# Shaping a minibinder against a mycothiol-dependent maleylpyruvate isomerase domain

The surface this binder covers is a stretch of mostly hydrophobic helix faces, bordered by loops and dotted with charged side chains. It belongs to an actinomycete protein, the mycothiol-dependent maleylpyruvate isomerase metal-binding domain-containing protein. The binder has 65 residues in four helices, with helix 2 lying along the middle of the site.

Target sequence: MKTLAARHDTFAKNFAHEVRELNDPTLPTPVPEWTANDVVEHLLAWPVPVLSDWMGLDLADDVTDSLASRWTTRSSELSEYLADPAVNSTVVRKGPMAGQTCAEVIDRIYTADVFMHTWDLARANSRTPDLDPDFANELLAGMKQMEQVLRDSGQYGPPIHTSSEDPVIQLIAFIGRDPAWEPEAQNNRA

Starting binder: MSKENKKKLKELFKIANGFLLILLKAFFDSAPDDMTPEEKVEKFFDWFLDDENYAWFKKVFGRRR

This is the structural model for those sequences.
Amino acid sequence: MKTLAARHDTFAKNFAHEVRELNDPTLPTPVPEWTANDVVEHLLAWPVPVLSDWMGLDLADDVTDSLASRWTTRSSELSEYLADPAVNSTVVRKGPMAGQTCAEVIDRIYTADVFMHTWDLARANSRTPDLDPDFANELLAGMKQMEQVLRDSGQYGPPIHTSSEDPVIQLIAFIGRDPAWEPEAQNNRA
Amino acid sequence: MSKENKKKLKELFKIANGFLLILLKAFFDSAPDDMTPEEKVEKFFDWFLDDENYAWFKKVFGRRR
Repeated sequence: MKTLAARHDTFAKNFAHEVRELNDPTLPTPVPEWTANDVVEHLLAWPVPVLSDWMGLDLADDVTDSLASRWTTRSSELSEYLADPAVNSTVVRKGPMAGQTCAEVIDRIYTADVFMHTWDLARANSRTPDLDPDFANELLAGMKQMEQVLRDSGQYGPPIHTSSEDPVIQLIAFIGRDPAWEPEAQNNRA
Repeated sequence: MSKENKKKLKELFKIANGFLLILLKAFFDSAPDDMTPEEKVEKFFDWFLDDENYAWFKKVFGRRR
């Protein structure tokens, strides 16, 4: 389906660009205790058992390849699955979203995670990422519906404050990242 | 909610580093329209508090070091 597949292809390409621009994979990131390498490894790692267990879809992960090569392979695999009607309309059998199509679940958890981590990786490398503000608004609107319940439960702390009108910055602050995070502030000019 | 279950949920949020919010939003988007936000959150958490699912999540998303 062009909409979900096209979104994935665009967001995966944006992340690939940040991987190619990454000079030092040991750089800290806005994700506490994660290096740039950890951000990329997280995105390469968690979909393998999840797509296999929940959807019956296999993903290759040759950990001996470079991060850029592994990301290219992964992007191609997901692009092919999302373009294939026999796959993308298949119903997910396990997990909290069982009953949804594979394409819907991939878009909602994987493509969304790629979008958010593009910011983390870009900022670690002192870059401004290319992130769609309309998609950021879509994520933020959905998360706000559940916000009061999460705060009343004690499971989610107060949001980081931002006066920005930029939806990407609003989303980053909502999920607990510091939108003013800077590599030099974290690294003490190492 | 029990003290033990509150501890399990705090561990899941720690491991996920924000990803659990993405999963919860995905569940909210897919859940029936006649469920209240409180019911959706409770049902989502019930899935992860099941011992097998909790162990699976920690295995898949837990940091190695």

Every structure and outcome here comes from computation, and no affinity has been measured. Each variant is compared with the parent, meaning the best design so far. Edits always refer to the binder.

## Helix 2 and its flanks

The first variant combines K10M, N17I, L24F and F61M. In the starting binder, Lys10 grazes target Gln155, Asn17 touches target Val31 and makes a backbone hydrogen bond with Arg177, Leu24 rests on target Met146 and Leu150, and Phe61 on target Trp46. Edited this way, the binder is predicted to bind far less strongly.

Met10 finds no lasting partner, and Ile17 trades the hydrogen bond for contact with target Tyr156. Phe24 keeps the same neighbours, while Met61 adds target His42. The lost polar bond may matter, but no single edit can be blamed, and the parent stays.

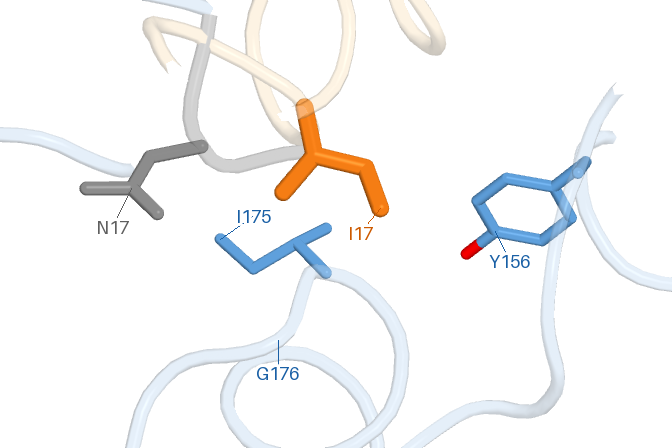
N17I near target Tyr156, Ile175 and Gly176, with the old binder laid onto the new pose, the old side chain gray, the new one orange and target residues blue. In every panel, a dashed line is a polar contact in that particular model; the discussion ignores those that don't recur across predictions.

Next come L9A, F19G, I22N and L24Q. Binder Leu9 touches target Gln155, Phe19 covers target Trp46, Ile109 and Asp113, and Ile22 sits among target Ile109, Ala112, Asp113 and Met116. Leu24 lies on target Met146 and Leu150. Set against the parent, this variant binds far more weakly in the prediction.

Ala9 hardly reaches the target and Gly19 loses contact. Asn22 hydrogen-bonds to the backbone of target Ile109 and still touches Met116, while Gln24 keeps its neighbours. One new hydrogen bond probably cannot repay so much lost hydrophobic surface, and glycine may also loosen the helix. The edits are dropped.

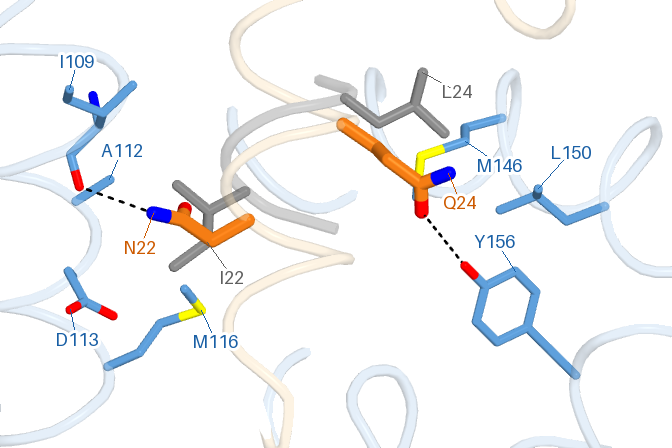
I22N and L24Q with target Ile109, Ala112, Asp113, Met116, Met146 and Leu150.

The following variant carries K10R, G18D, S30I and R64W. Binder Lys10 grazes target Gln155 and Ser30 touches target Gln100, while Gly18 and Arg64 have no regular partner. Once these edits are introduced, the modelled interaction strengthens.

Arg10 makes a backbone hydrogen bond with target Gln155. Asp18 forms a salt bridge with target Arg177, despite lying near the like charges of Asp113 and Asp120. Ile30 adds target Met97, and Trp64 reaches target Ala45. Binder Asn17 also switches its hydrogen bond to the backbone of target Ile175. The charge pair and added nonpolar contact plausibly help, though their shares cannot be separated. All four edits pass into the new parent.

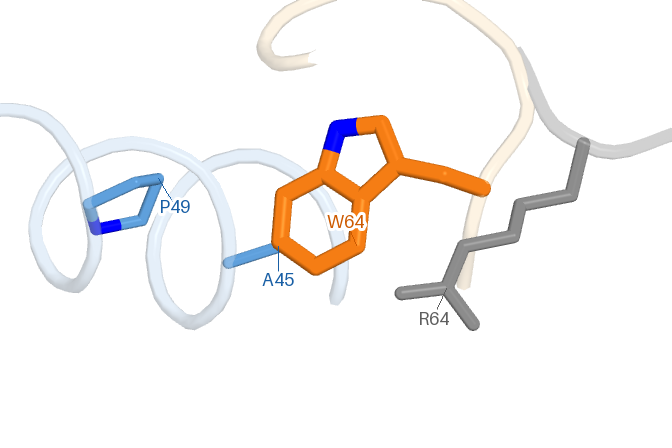
R64W near target Ala45 and Pro49, with the old binder laid onto the new pose.

L24M alters the helix 2 leucine that lies on target Met146 and Leu150. When it is introduced into the parent, predicted binding holds roughly steady. Methionine meets the same residues, suggesting that a flexible hydrophobic chain of similar size serves equally well. Leu24 is retained.

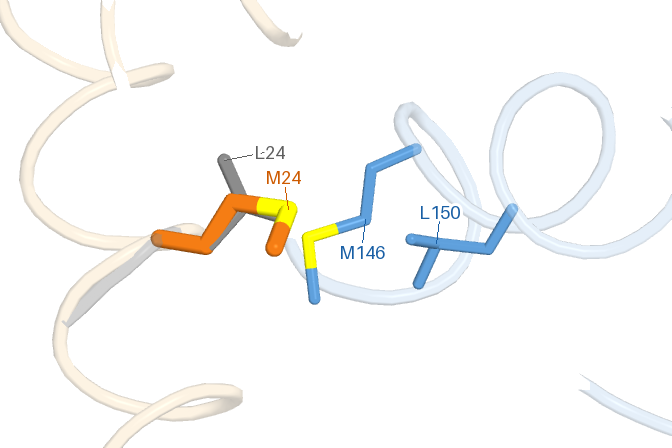
L24M beside target Met146 and Leu150.

## The target's Gln155 loop and the helix before it

Consider F13L, in helix 1, where the phenylalanine leans on target Gln155. Relative to the parent, the computed affinity is lowered.

Leu13 makes no sustained contact, and the hydrogen bonds from binder Arg10 and Asn17 disappear. The larger ring may help seat this end of the binder against the target loop, so Phe13 stays.

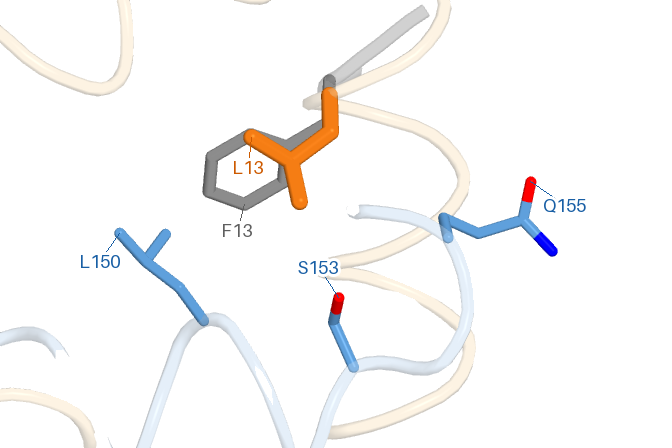
F13L with target Leu150, Ser153 and Gln155.

L24F now comes with three helix 3 edits, P37L, E38D and F45M. Binder Leu24 touches target Met146 and Leu150, Pro37 skims target Gln145 and Val149, Glu38 meets Val149, and Phe45 meets Leu150. This variant is expected to lose affinity for the target.

Leu37 settles on target Val149, but Asp38 and Met45 fall out of contact, and Phe24 keeps only Met146. Uncovering the hydrophobic target Leu150 is a plausible cost, and the parent is kept.

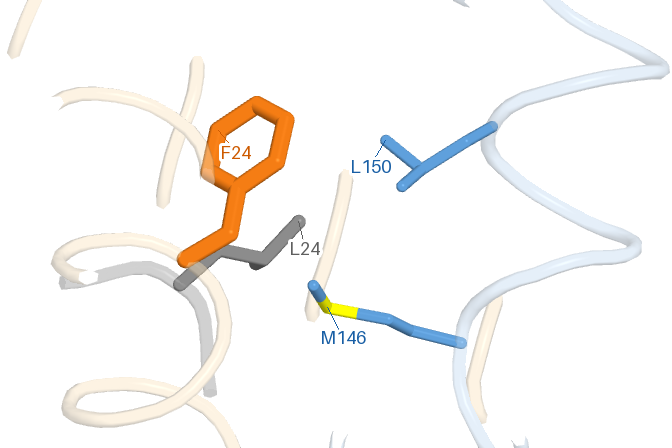
L24F with target Met146 and Leu150.

## Around target Arg108

A26S adds a hydroxyl to a small helix 2 residue lying against target Met97 and Arg108. With this edit, the binder is predicted to bind about as strongly as before. Serine keeps both contacts and appears small enough to fit without adding anything useful. Ala26 remains.

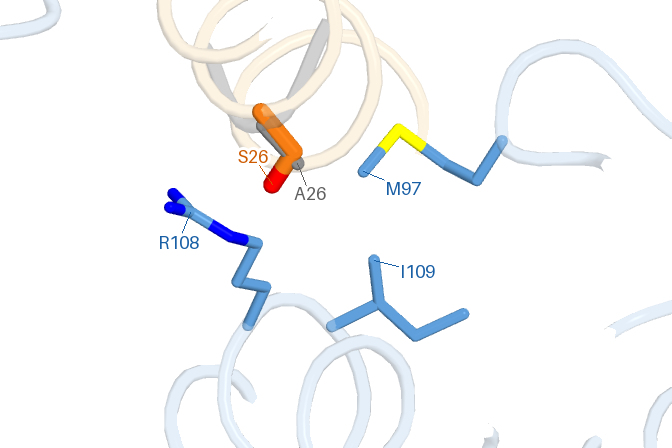
A26S among target Met97, Arg108 and Ile109.

L24V, K25N, A26D and F27H change four consecutive residues. Binder Leu24 covers target Met146 and Leu150, and Lys25 stretches over target Leu139, Gly142, Met143 and Met146, near the like charge of Arg108. Ala26 meets target Met97 and Arg108, and Phe27 meets target Pro96. Between variant and parent, the variant is the far weaker predicted binder.

Asp26 gains a salt bridge with target Arg108 and a hydrogen bond to Gln100, and Asn25 bonds to the backbone of target Met143. However, Val24 loses target Leu150, Asn25 loses Leu139, and His27 leaves Pro96. Polar groups must shed water to pair up, so their bonds probably fail to offset the lost packing. None of these edits is kept.

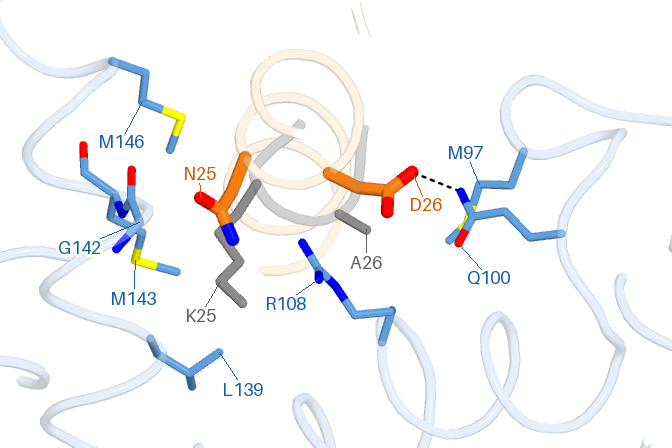
K25N and A26D with target Met97, Gln100, Arg108, Leu139, Gly142, Met143 and Met146.

## The two ends of the binder

R10K restores the original lysine in helix 1, where Arg10 makes a backbone hydrogen bond with target Gln155. Once it is introduced, the modelled interaction is essentially unaltered. Lys10 makes the same bond, which suggests that arginine contributed little to the earlier four-edit gain. The parent keeps Arg10.

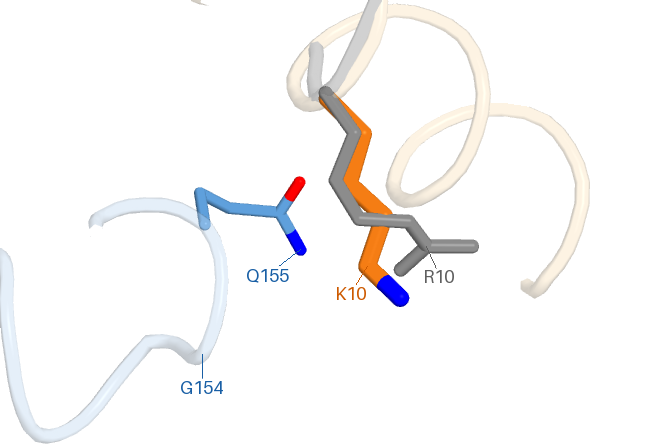
R10K next to target Gly154 and Gln155.

R65H changes the binder's last residue, which has no settled contact with the target. When it enters the parent, computed binding stays about level, and the edit is not adopted. Histidine likewise finds no partner. The bond between binder Arg10 and target Gln155 vanishes too, so it seems dispensable.

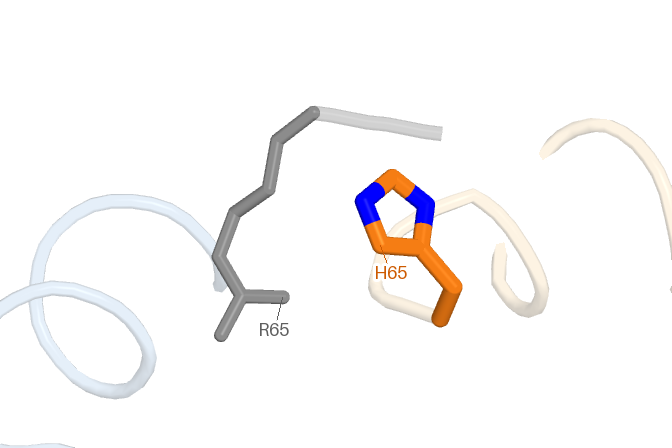
R65H, with the old binder laid onto the new pose and no target residue close enough to be drawn.

## The contact face of helix 2

Consider L23F, F27L, F28A and F48Y together. Binder Leu23 touches target Trp54 and Pro96, Phe27 and Phe48 (in helix 3) also meet Pro96, and Phe28 covers target Gln145 and Met146. The predicted affinity falls below the parent's.

Phe23 reaches target Trp54, Met97 and Ile109 but leaves Pro96, as does Tyr48, while Leu27 stays on it. Ala28 retains only target Met146. Aromatic rings pack well against proline, so thinning this cluster may be the cost, along with the lost bulk at position 28. The parent is unchanged.

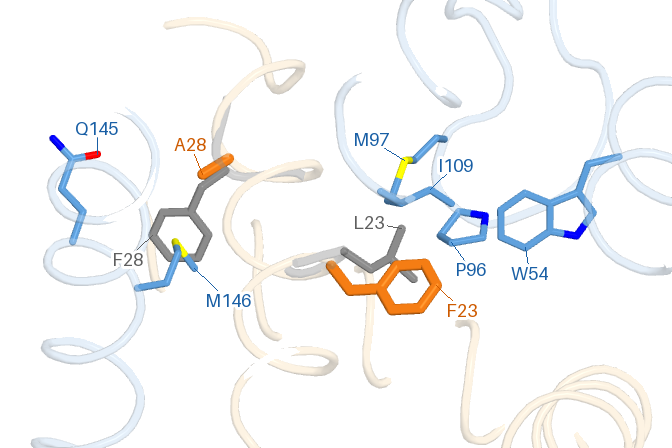
L23F and F28A with target Trp54, Pro96, Met97, Ile109, Gln145 and Met146.

I22L moves a methyl branch on the residue nestled among target Ile109, Ala112, Asp113 and Met116. This variant is predicted to gain affinity for the target.

Leu22 keeps those neighbours and also reaches target Met143. Nearby, binder Asp18 gains a hydrogen bond to target His117, Phe19 meets target Trp54, and Phe13 meets target Tyr156. Leucine branches farther from the backbone and favors helices more than isoleucine does, so it probably fills the pocket better and lets its neighbours settle. I22L is carried into the new parent.

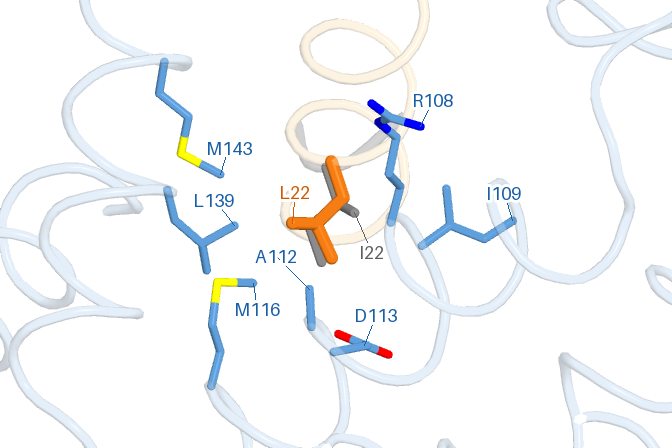
I22L among target Ile109, Ala112, Asp113, Met116 and Met143.

F19V, L22F, D29S and I30S come next. Binder Phe19 spans target Trp46, Trp54 and Ile109, and Leu22 occupies the pocket just described. Asp29 forms a salt bridge with target Arg108, and Ile30 touches target Met97 and Gln100. So edited, the binder is expected to bind much less strongly.

Val19 keeps only target Trp46, and Phe22 loses target Ile109 and Ala112. Ser29 gives up the salt bridge, while Ser30 hydrogen-bonds to target Gln100 but leaves Met97. Binder Asp18 also loses its bond to target His117. The ring at position 22 may fit poorly, though any of these losses could contribute. The variant is set aside.

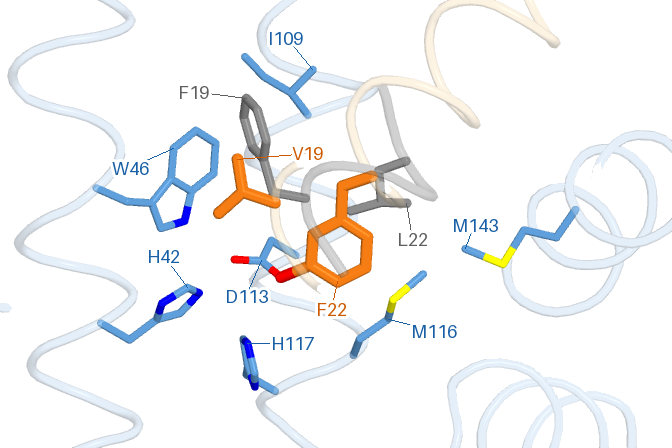
L22F and F19V with target Trp46, Ile109, Asp113, Met116, His117 and Met143.

## The rim of the site and the patch around target Met146

Another variant joins M1I, L9W, R10Q and F61Q. Binder Met1 and Arg10 only brush the target's Gln155 loop, Leu9 rests on Gln155 itself, and Phe61 in helix 4 covers target Trp46 and Val50. Compared with the parent, the variant binds more weakly in the model.

Ile1 skims target Ser153, Trp9 stays on Gln155, and Gln10 hydrogen-bonds to the backbone of target Gly154. Gln61 loses contact altogether. Removing an aromatic ring from a hydrophobic patch is the likeliest cause, although it is not tested alone. The parent stands.

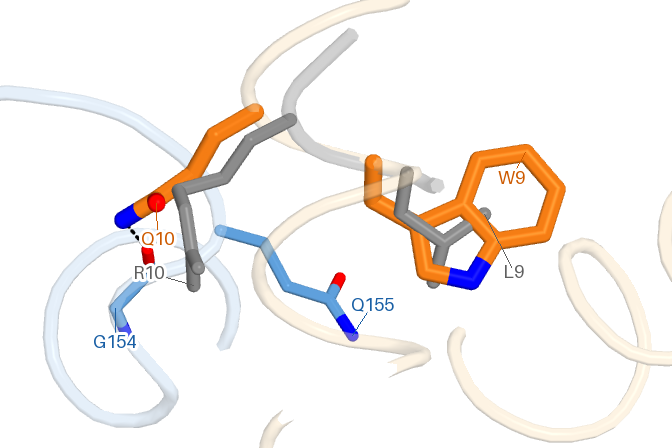
R10Q and L9W beside target Gly154 and Gln155.

K25P replaces the helix 2 lysine lying across target Leu139, Gly142, Met143 and Met146. Once it is introduced, the predicted interaction persists much as it was.

Pro25 keeps all but target Leu139, which binder Leu22 picks up, so nonpolar contact seems to matter more here than charge. Proline usually strains a helix, and the contacts do not explain why it is tolerated. Lys25 stays.

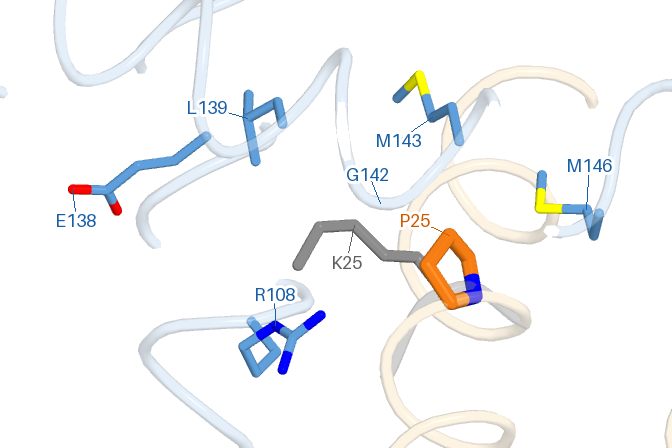
K25P with target Leu139, Gly142, Met143 and Met146.

L24M returns, now in the parent carrying Leu22, where Leu24 still touches target Met146 and Leu150. With this edit, modelled binding shows no clear change. Methionine again covers both residues, supporting the idea that either side chain suits this patch. Leucine is kept.

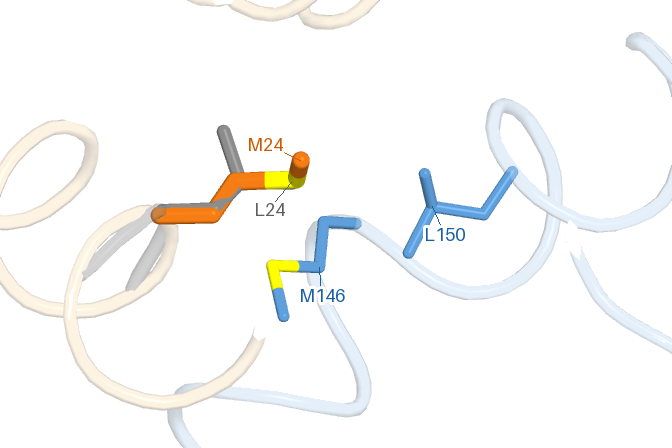
L24M against target Met146 and Leu150.

Consider N17L, at the start of helix 2, where the asparagine hydrogen-bonds to the backbone of target Ile175. The computed affinity is neither clearly raised nor lowered, and Asn17 remains.

Leu17 lies against target Tyr156, perhaps making up for the lost bond. A hydrogen bond here thus appears optional, which weakens the case for blaming its loss in the first variant.

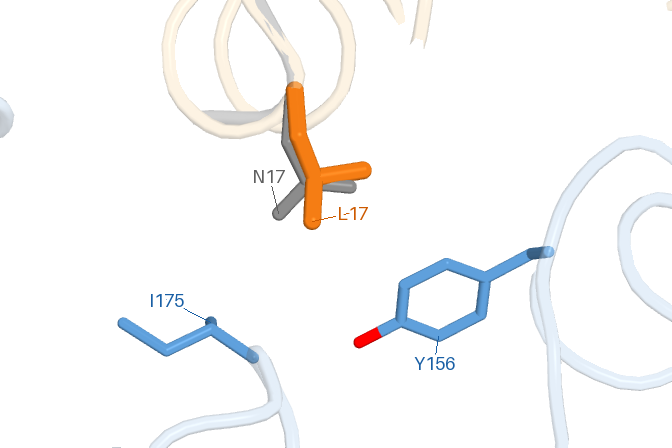
N17L near target Tyr156 and Ile175.

## What this target wants

The best design carries K10R, G18D, I22L, S30I and R64W. It is predicted to bind far better than the starting binder, and its interface is modelled with confidence.

Final binder: MSKENKKKLRELFKIANDFLLLLLKAFFDIAPDDMTPEEKVEKFFDWFLDDENYAWFKKVFGRWR

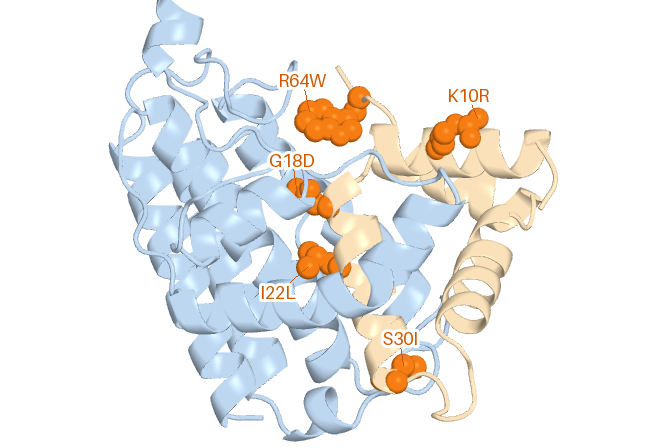
The whole final complex, with the target pale blue, the binder pale orange and the side chains that differ from the start as orange spheres.

The predictions favor a well-fitted hydrophobic face on helix 2. The clearest preferences, each tested alone, are leucine over isoleucine at binder position 22, between target Ile109, Met116 and Met143, and phenylalanine over leucine at position 13, by the target's Gln155 loop. Position 24 accepts leucine or methionine over target Met146 and Leu150, and position 26 accepts alanine or serine. Positions 10, 17, 25 and 65 each tolerate the single substitution tried.

Grouped edits give less certain support to aromatic binder residues: Phe19 and Phe61 by target Trp46, Phe27 and Phe48 on target Pro96, Phe28 on target Met146, and Phe45 on target Leu150. They also favor keeping Ile30 and Trp64, along with Asp18 and Asp29 opposite target Arg177 and Arg108. The main thing to avoid is shrinking the hydrophobic contact residues or making them polar, since variants that do so are predicted to bind more weakly even when they gain hydrogen bonds or a salt bridge.